# Reading the interface between a minibinder and a DUF4142 protein

The starting design is a 63-residue minibinder that rests a helix, three strands and nearby loops against its target, a DUF4142 domain-containing protein from Flavobacteriaceae.

Target sequence: MKSNTYIQKITGLAIVTFIVMNFNSCEYFVRSDKAETIRTAESNEAISIQKNEAKLLVMASKNNLDVIKLCTIIEDEKVDENVKNLVEEIKNEQLTILAKYNELASENVISIPRYSTLKYEEIMTLKDSEGLEDHLKLLSTKIYNQQNFLDKLSDTTDNSEFKEMAQFANNTLKKSLNKTEKTLEILNTNS

Starting binder sequence: MTKFEKLLEKAVKLFKEDNDIPDDADIDDYLDYPYGIKLPDDDGEYEIDLVDKDGNEYSYYFQ

Backbone model:
């Protein structure tokens, strides 16, 4: 009785062929944590460093894009001219920083997001002066998060271009955060 | 659309298939963020990593 042997051979050949064909002729395959069997220790370390830089740049870019979106939303609200000037300035600073993120990503062949994923639930409840305070608090949080990812990038990268960009951006963001917090303090005093 | 954006769409589609997630599901309910790199090998391979809300990574490889 050899039908079981023939089925196993056919199935085994088909599975192996499918995997090889998918790797060689298809843009898809899944690599497990055991990929080290096809890479050197030096190559794995270089990939790990590149992935760390990519992750931190992505996380900084996510917060940057969220700040830009939130500034645009606040700009369209019925708010004092001082608040409009604040969010316009912050948006322009974030756009300058975003251009630097895109330049480094391109030079290092890293994928970063192009659009904010800030959800309606985080935004749609903000309709009045109490909503403005909540918007400014969220803005402050997103700026602070961006700083933290840039600090980690500056601390962990060996690439001087990443380090210099992160330090430049953080100096700008420190000023933006201080201005936002001062505006929040004024709102709380005058209410 | 950029090369990375096309690969990201393919990776998300494969992730949904691998995890029995409906095609029309909002992927932001399952994933925290993606990222992608060009691997430093000569084959021109790309790695797209999908990161879920627990920090688990799912790697997809493309040319």
């Amino acid at each position: 009785m050899k039908s079981n042997t023939y089925i196993q051979k056919i199935t085994g050949l088909a599975i192996v062929t499918f995997i090889v064909m998918n790797f060689n002729s298809c843009e898809y395959f899944v690599r497990s944590d055991k990929a080290e069997t096809i890479r050197t220790a030096e190559s794995n370390e270089a990939i790990s460093i590149q992935k760390n830089e990519a992750k931190l740049l992505v996380m900084a870019s996510k917060n940057n894009l969220d700040v830009i979106k939130l500034c645009t939303i606040i700009e369209d609200e019925k708010v004092d001219e001082n608040v409009k000037n604040l969010v316009e300035e912050i948006k322009n600073e974030q756009l300058t920083i975003l251009a630097k993120y895109n330049e480094l990503a391109s030079e290092n062949v890293i994928s970063i997001p192009r659009y904010s994923t800030l959800k309606y639930e985080e935004i749609m409840t903000l309709k009045d002066s109490e909503g403005l305070e909540d918007h400014l608090k969220l803005l402050s949080t997103k700026i602070y998060n961006q700083q933290n990812f840039l600090d980690k990038l500056s601390d962990t990268t060996d690439n001087s271009e990443f380090k210099e960009m992160a330090q430049f951006a953080n100096n700008t963001l420190k000023k933006s955060l201080n201005k936002t917090e001062k505006t929040l303090e004024i709102l709380n005093t005058n209410s | 659309m950029t090369k990375f954006e096309k690969l990201l769409e393919k990776a998300v589609k494969l992730f949904k298939e691998d995890n029995d997630i409906p095609d029309d599901a909002d992927i932001d309910d399952y994933l925290d963020y993606p990222y992608g790199i060009k691997l430093p090998d000569d084959d021109g391979e790309y790695e797209i990593d999908l990161v879920d809300k627990d920090g688990n990574e799912y790697s997809y490889y493309f040319q």

The binder's first strand pairs backbone to backbone with target Val109 and Ser111, and lays Tyr33, Tyr35 and Ile37 along a lysine-rich target helix. Binder Glu47, Asp49 and Glu57 form salt bridges with that helix's Lys51. From the binder's own helix, Phe4 touches target Ser111 and Glu5 pairs with target Arg114.

All structures and effects described here come from computer prediction, not measurement. Each mutant is built on and compared with the baseline, the best design so far.

## 1. L14F, E45I and E47Q

Problem: Gain, loss or no change from L14F, E45I and E47Q?

Solution: A large predicted loss. Neutral Gln47 cannot keep the salt bridge to target Lys51, while binder Leu14 and Glu45 have no stable target contacts to lose. The mutant cannot be placed reliably, and no single swap can be blamed.

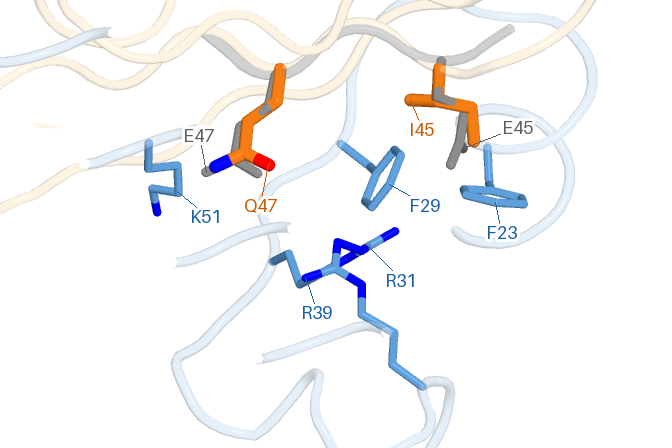
E47Q and E45I overlaid on the earlier pose near target Phe23, Phe29, Arg31, Arg39 and Lys51, with old side chains gray, new ones orange and target residues blue. These views use one predicted model apiece and draw its polar contacts as dashes; the text follows the consensus of the predictions, so the two can differ.

## 2. E47L and E57Y

Problem: Do E47L and E57Y make this a better binder?

Solution: No, it is predicted to be a worse one. Both binder glutamates pair with target Lys51, and Glu57 also reaches target Lys55. Removing both charges may leave those lysines poorly compensated, though the mutant's placement is uncertain.

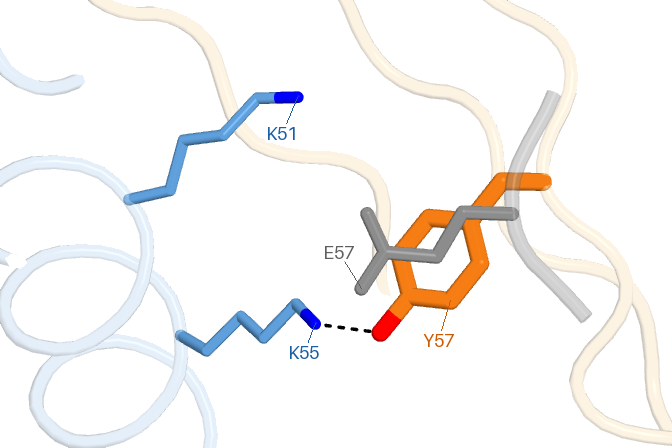
E57Y beside target Lys51 and Lys55.

## 3. Y35R

Problem: If Y35R were made, would binding suffer?

Solution: Yes, predicted binding would suffer badly. Binder Tyr35 lies against target Lys51, Lys55 and Val58, and with arginine no convincing pose emerges. An aromatic ring suits the hydrocarbon stems of lysines, whereas a positive charge probably repels their tips.

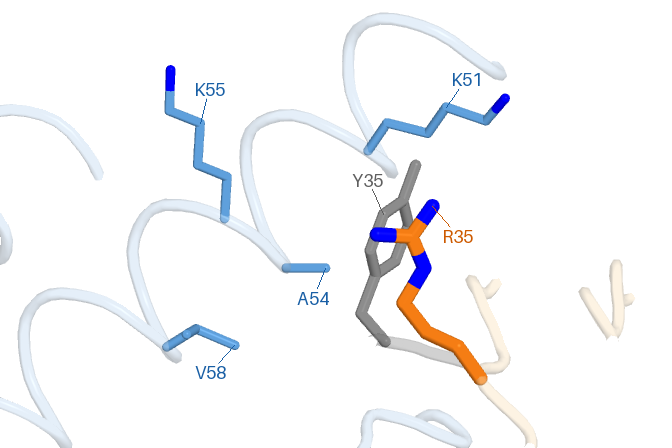
Y35R beside target Lys51, Ala54, Lys55 and Val58.

## 4. E47A

Problem: With E47A, would the binder hold the target more firmly?

Solution: Yes, more firmly in the prediction. Alanine gives up the salt bridge and only grazes target Lys51, but the binder shifts so that its Asp49 packs against that lysine and its Ser59 and Tyr61 hydrogen-bond to it. A small side chain may make room for these partners, outweighing lost contacts with target Arg114 and Lys119. This mutant replaces the starting design as the baseline.

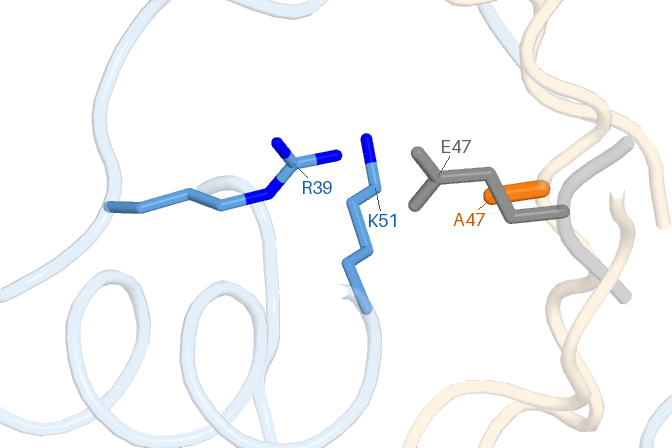
E47A beside target Arg39 and Lys51.

## 5. E5Y

Problem: What does E5Y do to predicted binding?

Solution: Decline. The drop is large. On the binder's helix, tyrosine trades the salt bridge with target Arg114 for simple packing. The pose shifts and binder Phe4 leaves target Val109 and Ile110, so part of the cost may be lost hydrophobic contact next door.

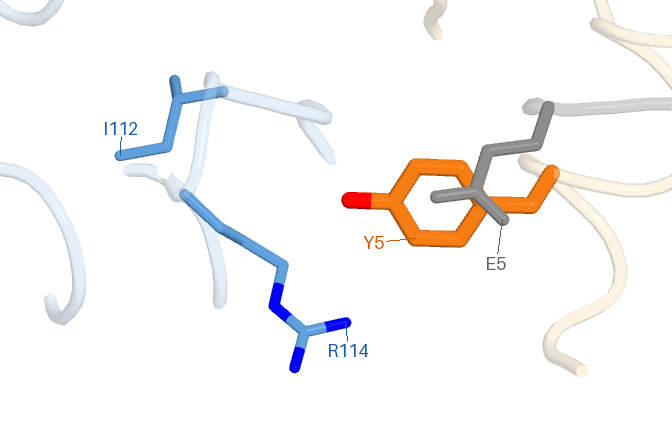
E5Y beside target Ile112 and Arg114.

## 6. K38T, E57D and Y60L

Problem: Would you expect K38T, E57D and Y60L to destabilise the complex?

Solution: Yes, severe destabilisation is predicted, with no dependable pose. Binder Lys38 lies along target Val109 and binder Glu57 pairs with target Lys55, so their shorter replacements may fall out of reach. Binder Tyr60 has no stable target contact, but its swap could also contribute.

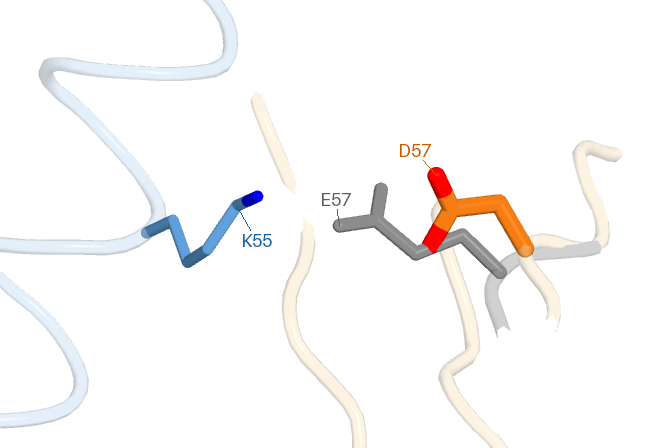
E57D overlaid on the earlier pose beside target Lys55.

## 7. K38W and Q63I

Problem: Gain, loss or no change from K38W and Q63I?

Solution: A large loss in the prediction, which leaves the binding mode unresolved. The backbone of binder Lys38 hydrogen-bonds to target Gln50 and Val109, and bulky tryptophan might disturb that close fit. Binder Gln63 makes no lasting contact, yet the two effects cannot be separated.

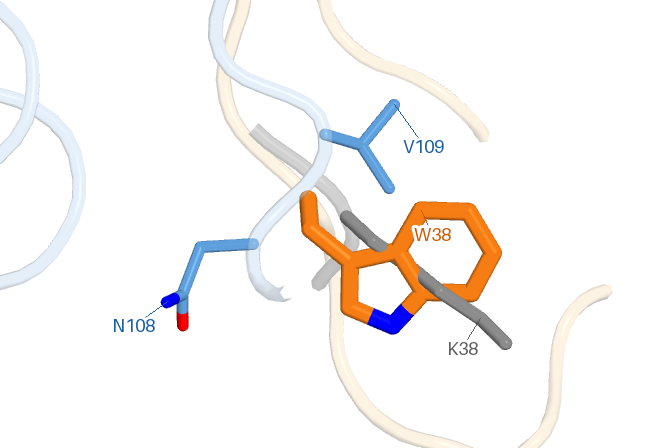
K38W beside target Asn108 and Val109.

## 8. F4D

Problem: Does F4D make this a better binder?

Solution: No, a far worse one by prediction. Binder Phe4 covers target Val109, Ile110 and Ser111, and the mutant finds no reliable position. Small, charged aspartate is probably a poor cover for this largely hydrophobic loop.

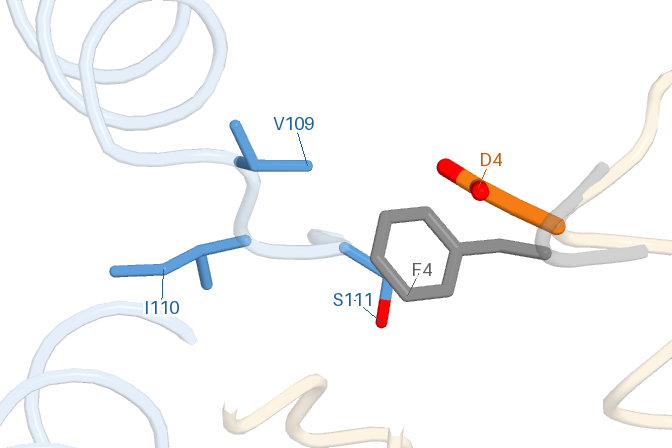
F4D overlaid on the earlier pose beside target Val109, Ile110 and Ser111.

## 9. P40Q, D41Y and A47E

Problem: If P40Q, D41Y and A47E were made, would binding suffer?

Solution: Yes, modelled binding would suffer greatly. A47E undoes the earlier gain, and P40Q removes a rigid loop residue that rests on target Ile47. Binder Asp41 has no steady partner. Without a trustworthy pose, each swap's share remains unknown.

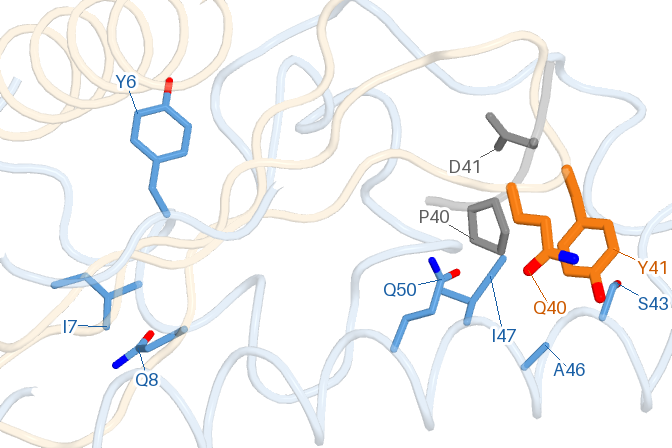
P40Q and D41Y with target residues including Ser43, Ala46, Ile47 and Gln50.

## 10. D28E and Y35M

Problem: With D28E and Y35M, would the binder hold on more firmly?

Solution: No, its predicted hold is far weaker. Binder Met35 keeps target Lys51 and Lys55 but touches Ala54 instead of Val58, and binder Glu28 loses a faint contact with target Lys119. As the pose shifts, target Gln50 meets binder Pro40 but loses its hydrogen bond to the backbone of binder Lys38. Together with Y35R, this suggests the flat ring matters, although D28E may contribute.

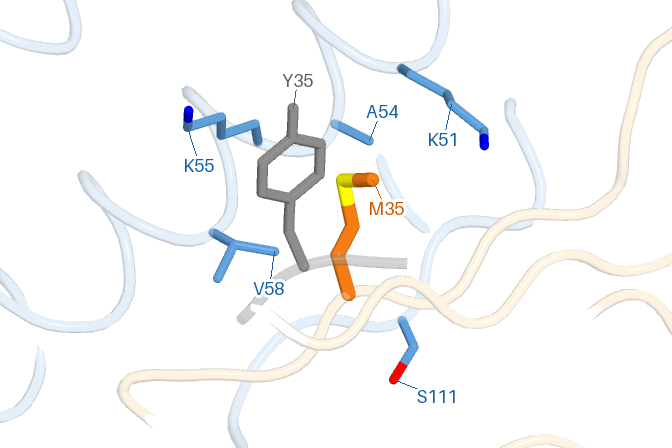
Y35M beside target Lys51, Ala54, Lys55, Val58 and Ser111.

## 11. L8Q and Y61E

Problem: What do L8Q and Y61E do to predicted binding?

Solution: Improvement. Binder Tyr61 leans on target Arg39 and hydrogen-bonds to target Lys51. In the shifted pose, Glu61 instead forms a salt bridge with Arg39, packs against target Val30 and Ser32, and pairs with the backbone of target Arg31 and Asp33. Binder Asn56 and Glu57 bond to the backbone of target Glu27, and binder Tyr35 adds contact with target Ala54.

The matching charge plausibly helps the binder's third strand line up with the target strand. Position 8 makes no steady contact before or after, but could act indirectly. Both swaps join the baseline.

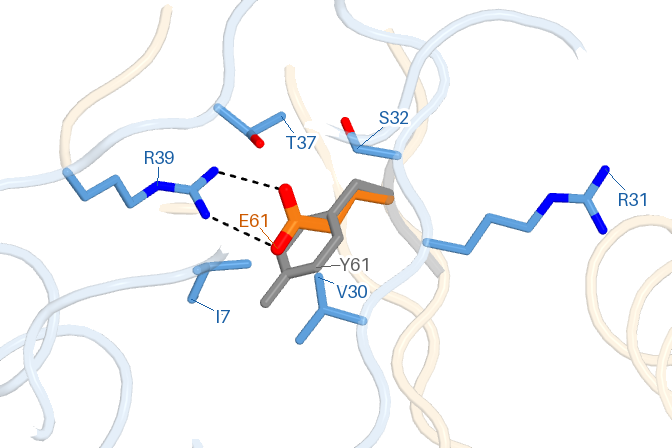
Y61E, with the old binder overlaid on the new pose, near target Val30, Arg31, Ser32, Thr37 and Arg39.

## 12. E5Y

Problem: Would you expect E5Y to destabilise the complex on this baseline?

Solution: Yes, the complex is predicted to be less stable. Binder Tyr5 rests on target Arg114 and hydrogen-bonds to the backbone of target Ile112, while binder Asp32 gains a salt bridge with target Lys62. These apparently do not repay the lost charge pair with Arg114.

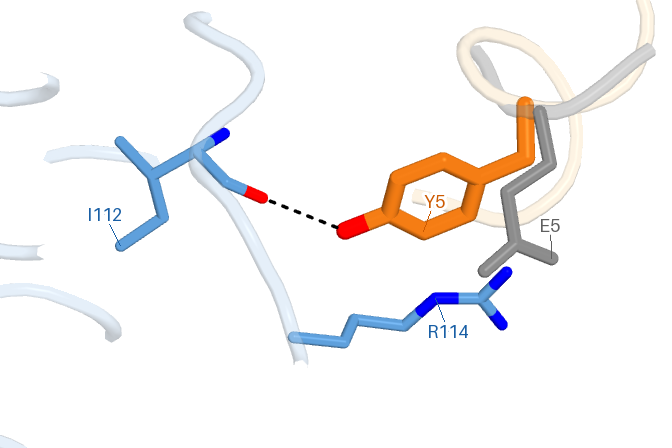
E5Y near target Ile112 and Arg114.

## 13. F4L, E5Y and Y58V

Problem: Gain, loss or no change from F4L, E5Y and Y58V?

Solution: A predicted gain. Binder Leu4 keeps phenylalanine's partners, target Val109, Ile110 and Ser111. Binder Tyr5 again trades its salt bridge for contacts with target Ile112 and Arg114, now adding Ser111. The pose shifts, bringing binder Met1 onto target Ser106 and Val109 and letting binder Gln8 hydrogen-bond to Ser111. Meanwhile, binder positions 58, 35 and 63 lose hold of target Phe29, Val58 and Asp33, respectively.

Since E5Y alone fares worse, the gain needs one or both companions, perhaps because smaller leucine lets the helix settle differently. All three swaps join the baseline.

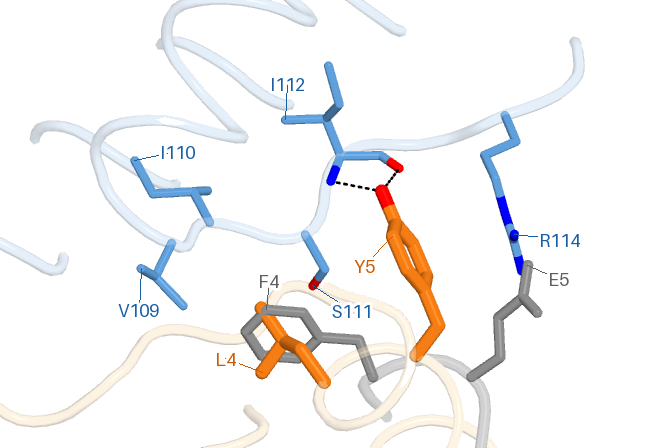
F4L and E5Y beside target Val109, Ile110, Ser111, Ile112 and Arg114.

## 14. P34M, I37V and L50F

Problem: Do P34M, I37V and L50F make this a better binder?

Solution: Yes, they are predicted to. Binder Val37 keeps target Gln50 and exchanges target Lys51 for Ile110, a natural hydrophobic partner. Binder position 34 still only brushes target Val58, and binder position 50 still lacks a steady contact. Binder Tyr5 loses its hydrogen bond, and binder Asp32 and Tyr33 lose their salt bridge and packing with target Lys62. The contacts do not clearly explain the gain. All three swaps join the baseline.

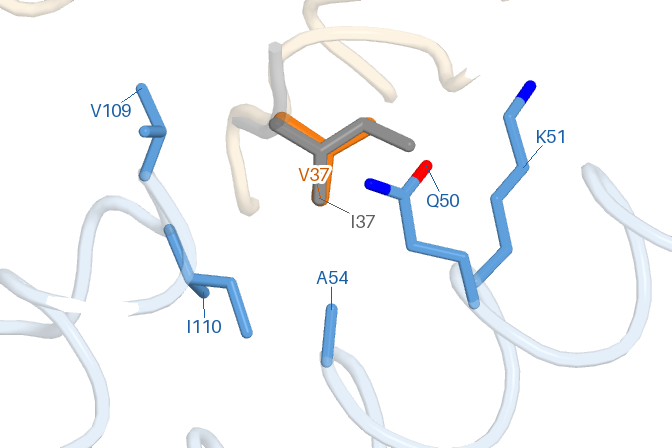
I37V beside target Gln50, Lys51, Ala54, Val109 and Ile110.

## 15. M34V, Y46H and N56R

Problem: If M34V, Y46H and N56R were made, would binding suffer?

Solution: Yes, computed binding would fall sharply, leaving no credible pose. Binder Asn56 hydrogen-bonds to the backbone of target Glu27, a fit that long arginine may not reproduce. Binder Met34 and Tyr46 only skim the target, but their swaps could disturb the binder's own strands.

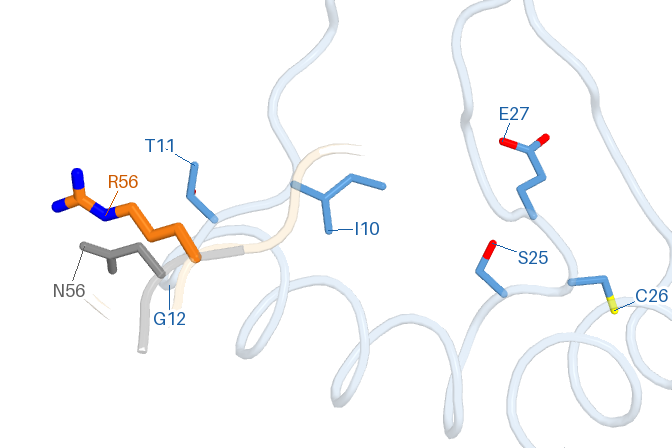
N56R with target residues including Ser25, Cys26 and Glu27.

## 16. G36L, V37E and E57R

Problem: With G36L, V37E and E57R, would the binder hold on more firmly?

Solution: No, far less firmly in the prediction, and in a different pose. Binder position 36 moves from target Ser111 to Thr141, Tyr144 and Asn145, and position 37 leaves target Gln50 and Ile110 for a salt bridge with Arg31. Binder Arg57 pairs with target Asp33 instead of Lys55 and sits near the like charge of Arg31. Added bulk and mismatched charges probably combine to spoil the original fit.

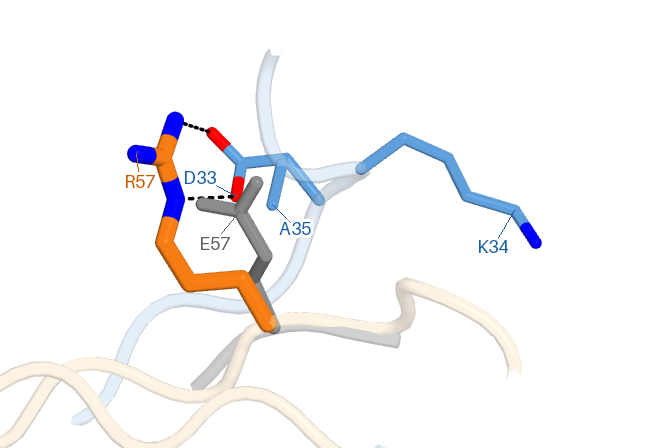
E57R, with the old binder overlaid on the new pose, beside target Asp33, Lys34 and Ala35.

## What this target wants

The best design is mutant 14, carrying F4L, E5Y, L8Q, P34M, I37V, E47A, L50F, Y58V and Y61E. It is predicted to bind far better than the start, with a confidently modelled interface.

Final binder sequence: MTKLYKLQEKAVKLFKEDNDIPDDADIDDYLDYMYGVKLPDDDGEYAIDFVDKDGNEVSYEFQ

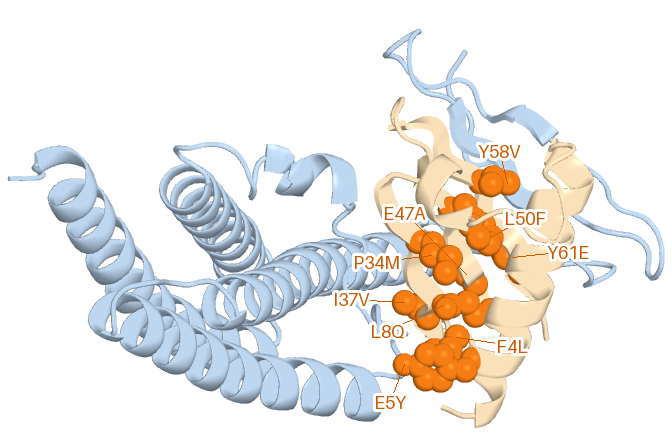
The final complex, with the target pale blue, the binder pale orange and side chains that differ from the start as orange spheres.

The predictions favor a binder that pairs backbones at two sites: its Gly36 and Lys38 with target Ser111 and Val109, and its Glu57, Ser59 and Glu61 with target Glu27 through Asp33. They also favor a hydrophobic side chain at binder position 4, tyrosine at 35 against the target helix, and a compact hydrophobic residue at 37. Acids at binder positions 49, 57 and 61 complement target Lys51, Lys55 and Arg39, yet at binder position 47 alanine does better than a salt-bridging glutamate.

The predictions disfavor aspartate at binder position 4, arginine at 35, and tyrosine at 5 when introduced alone. With less certainty, because the swaps come in groups, they also argue against replacing binder Gly36, Lys38, Pro40, Asn56 or Glu57, or placing a negative charge at 37.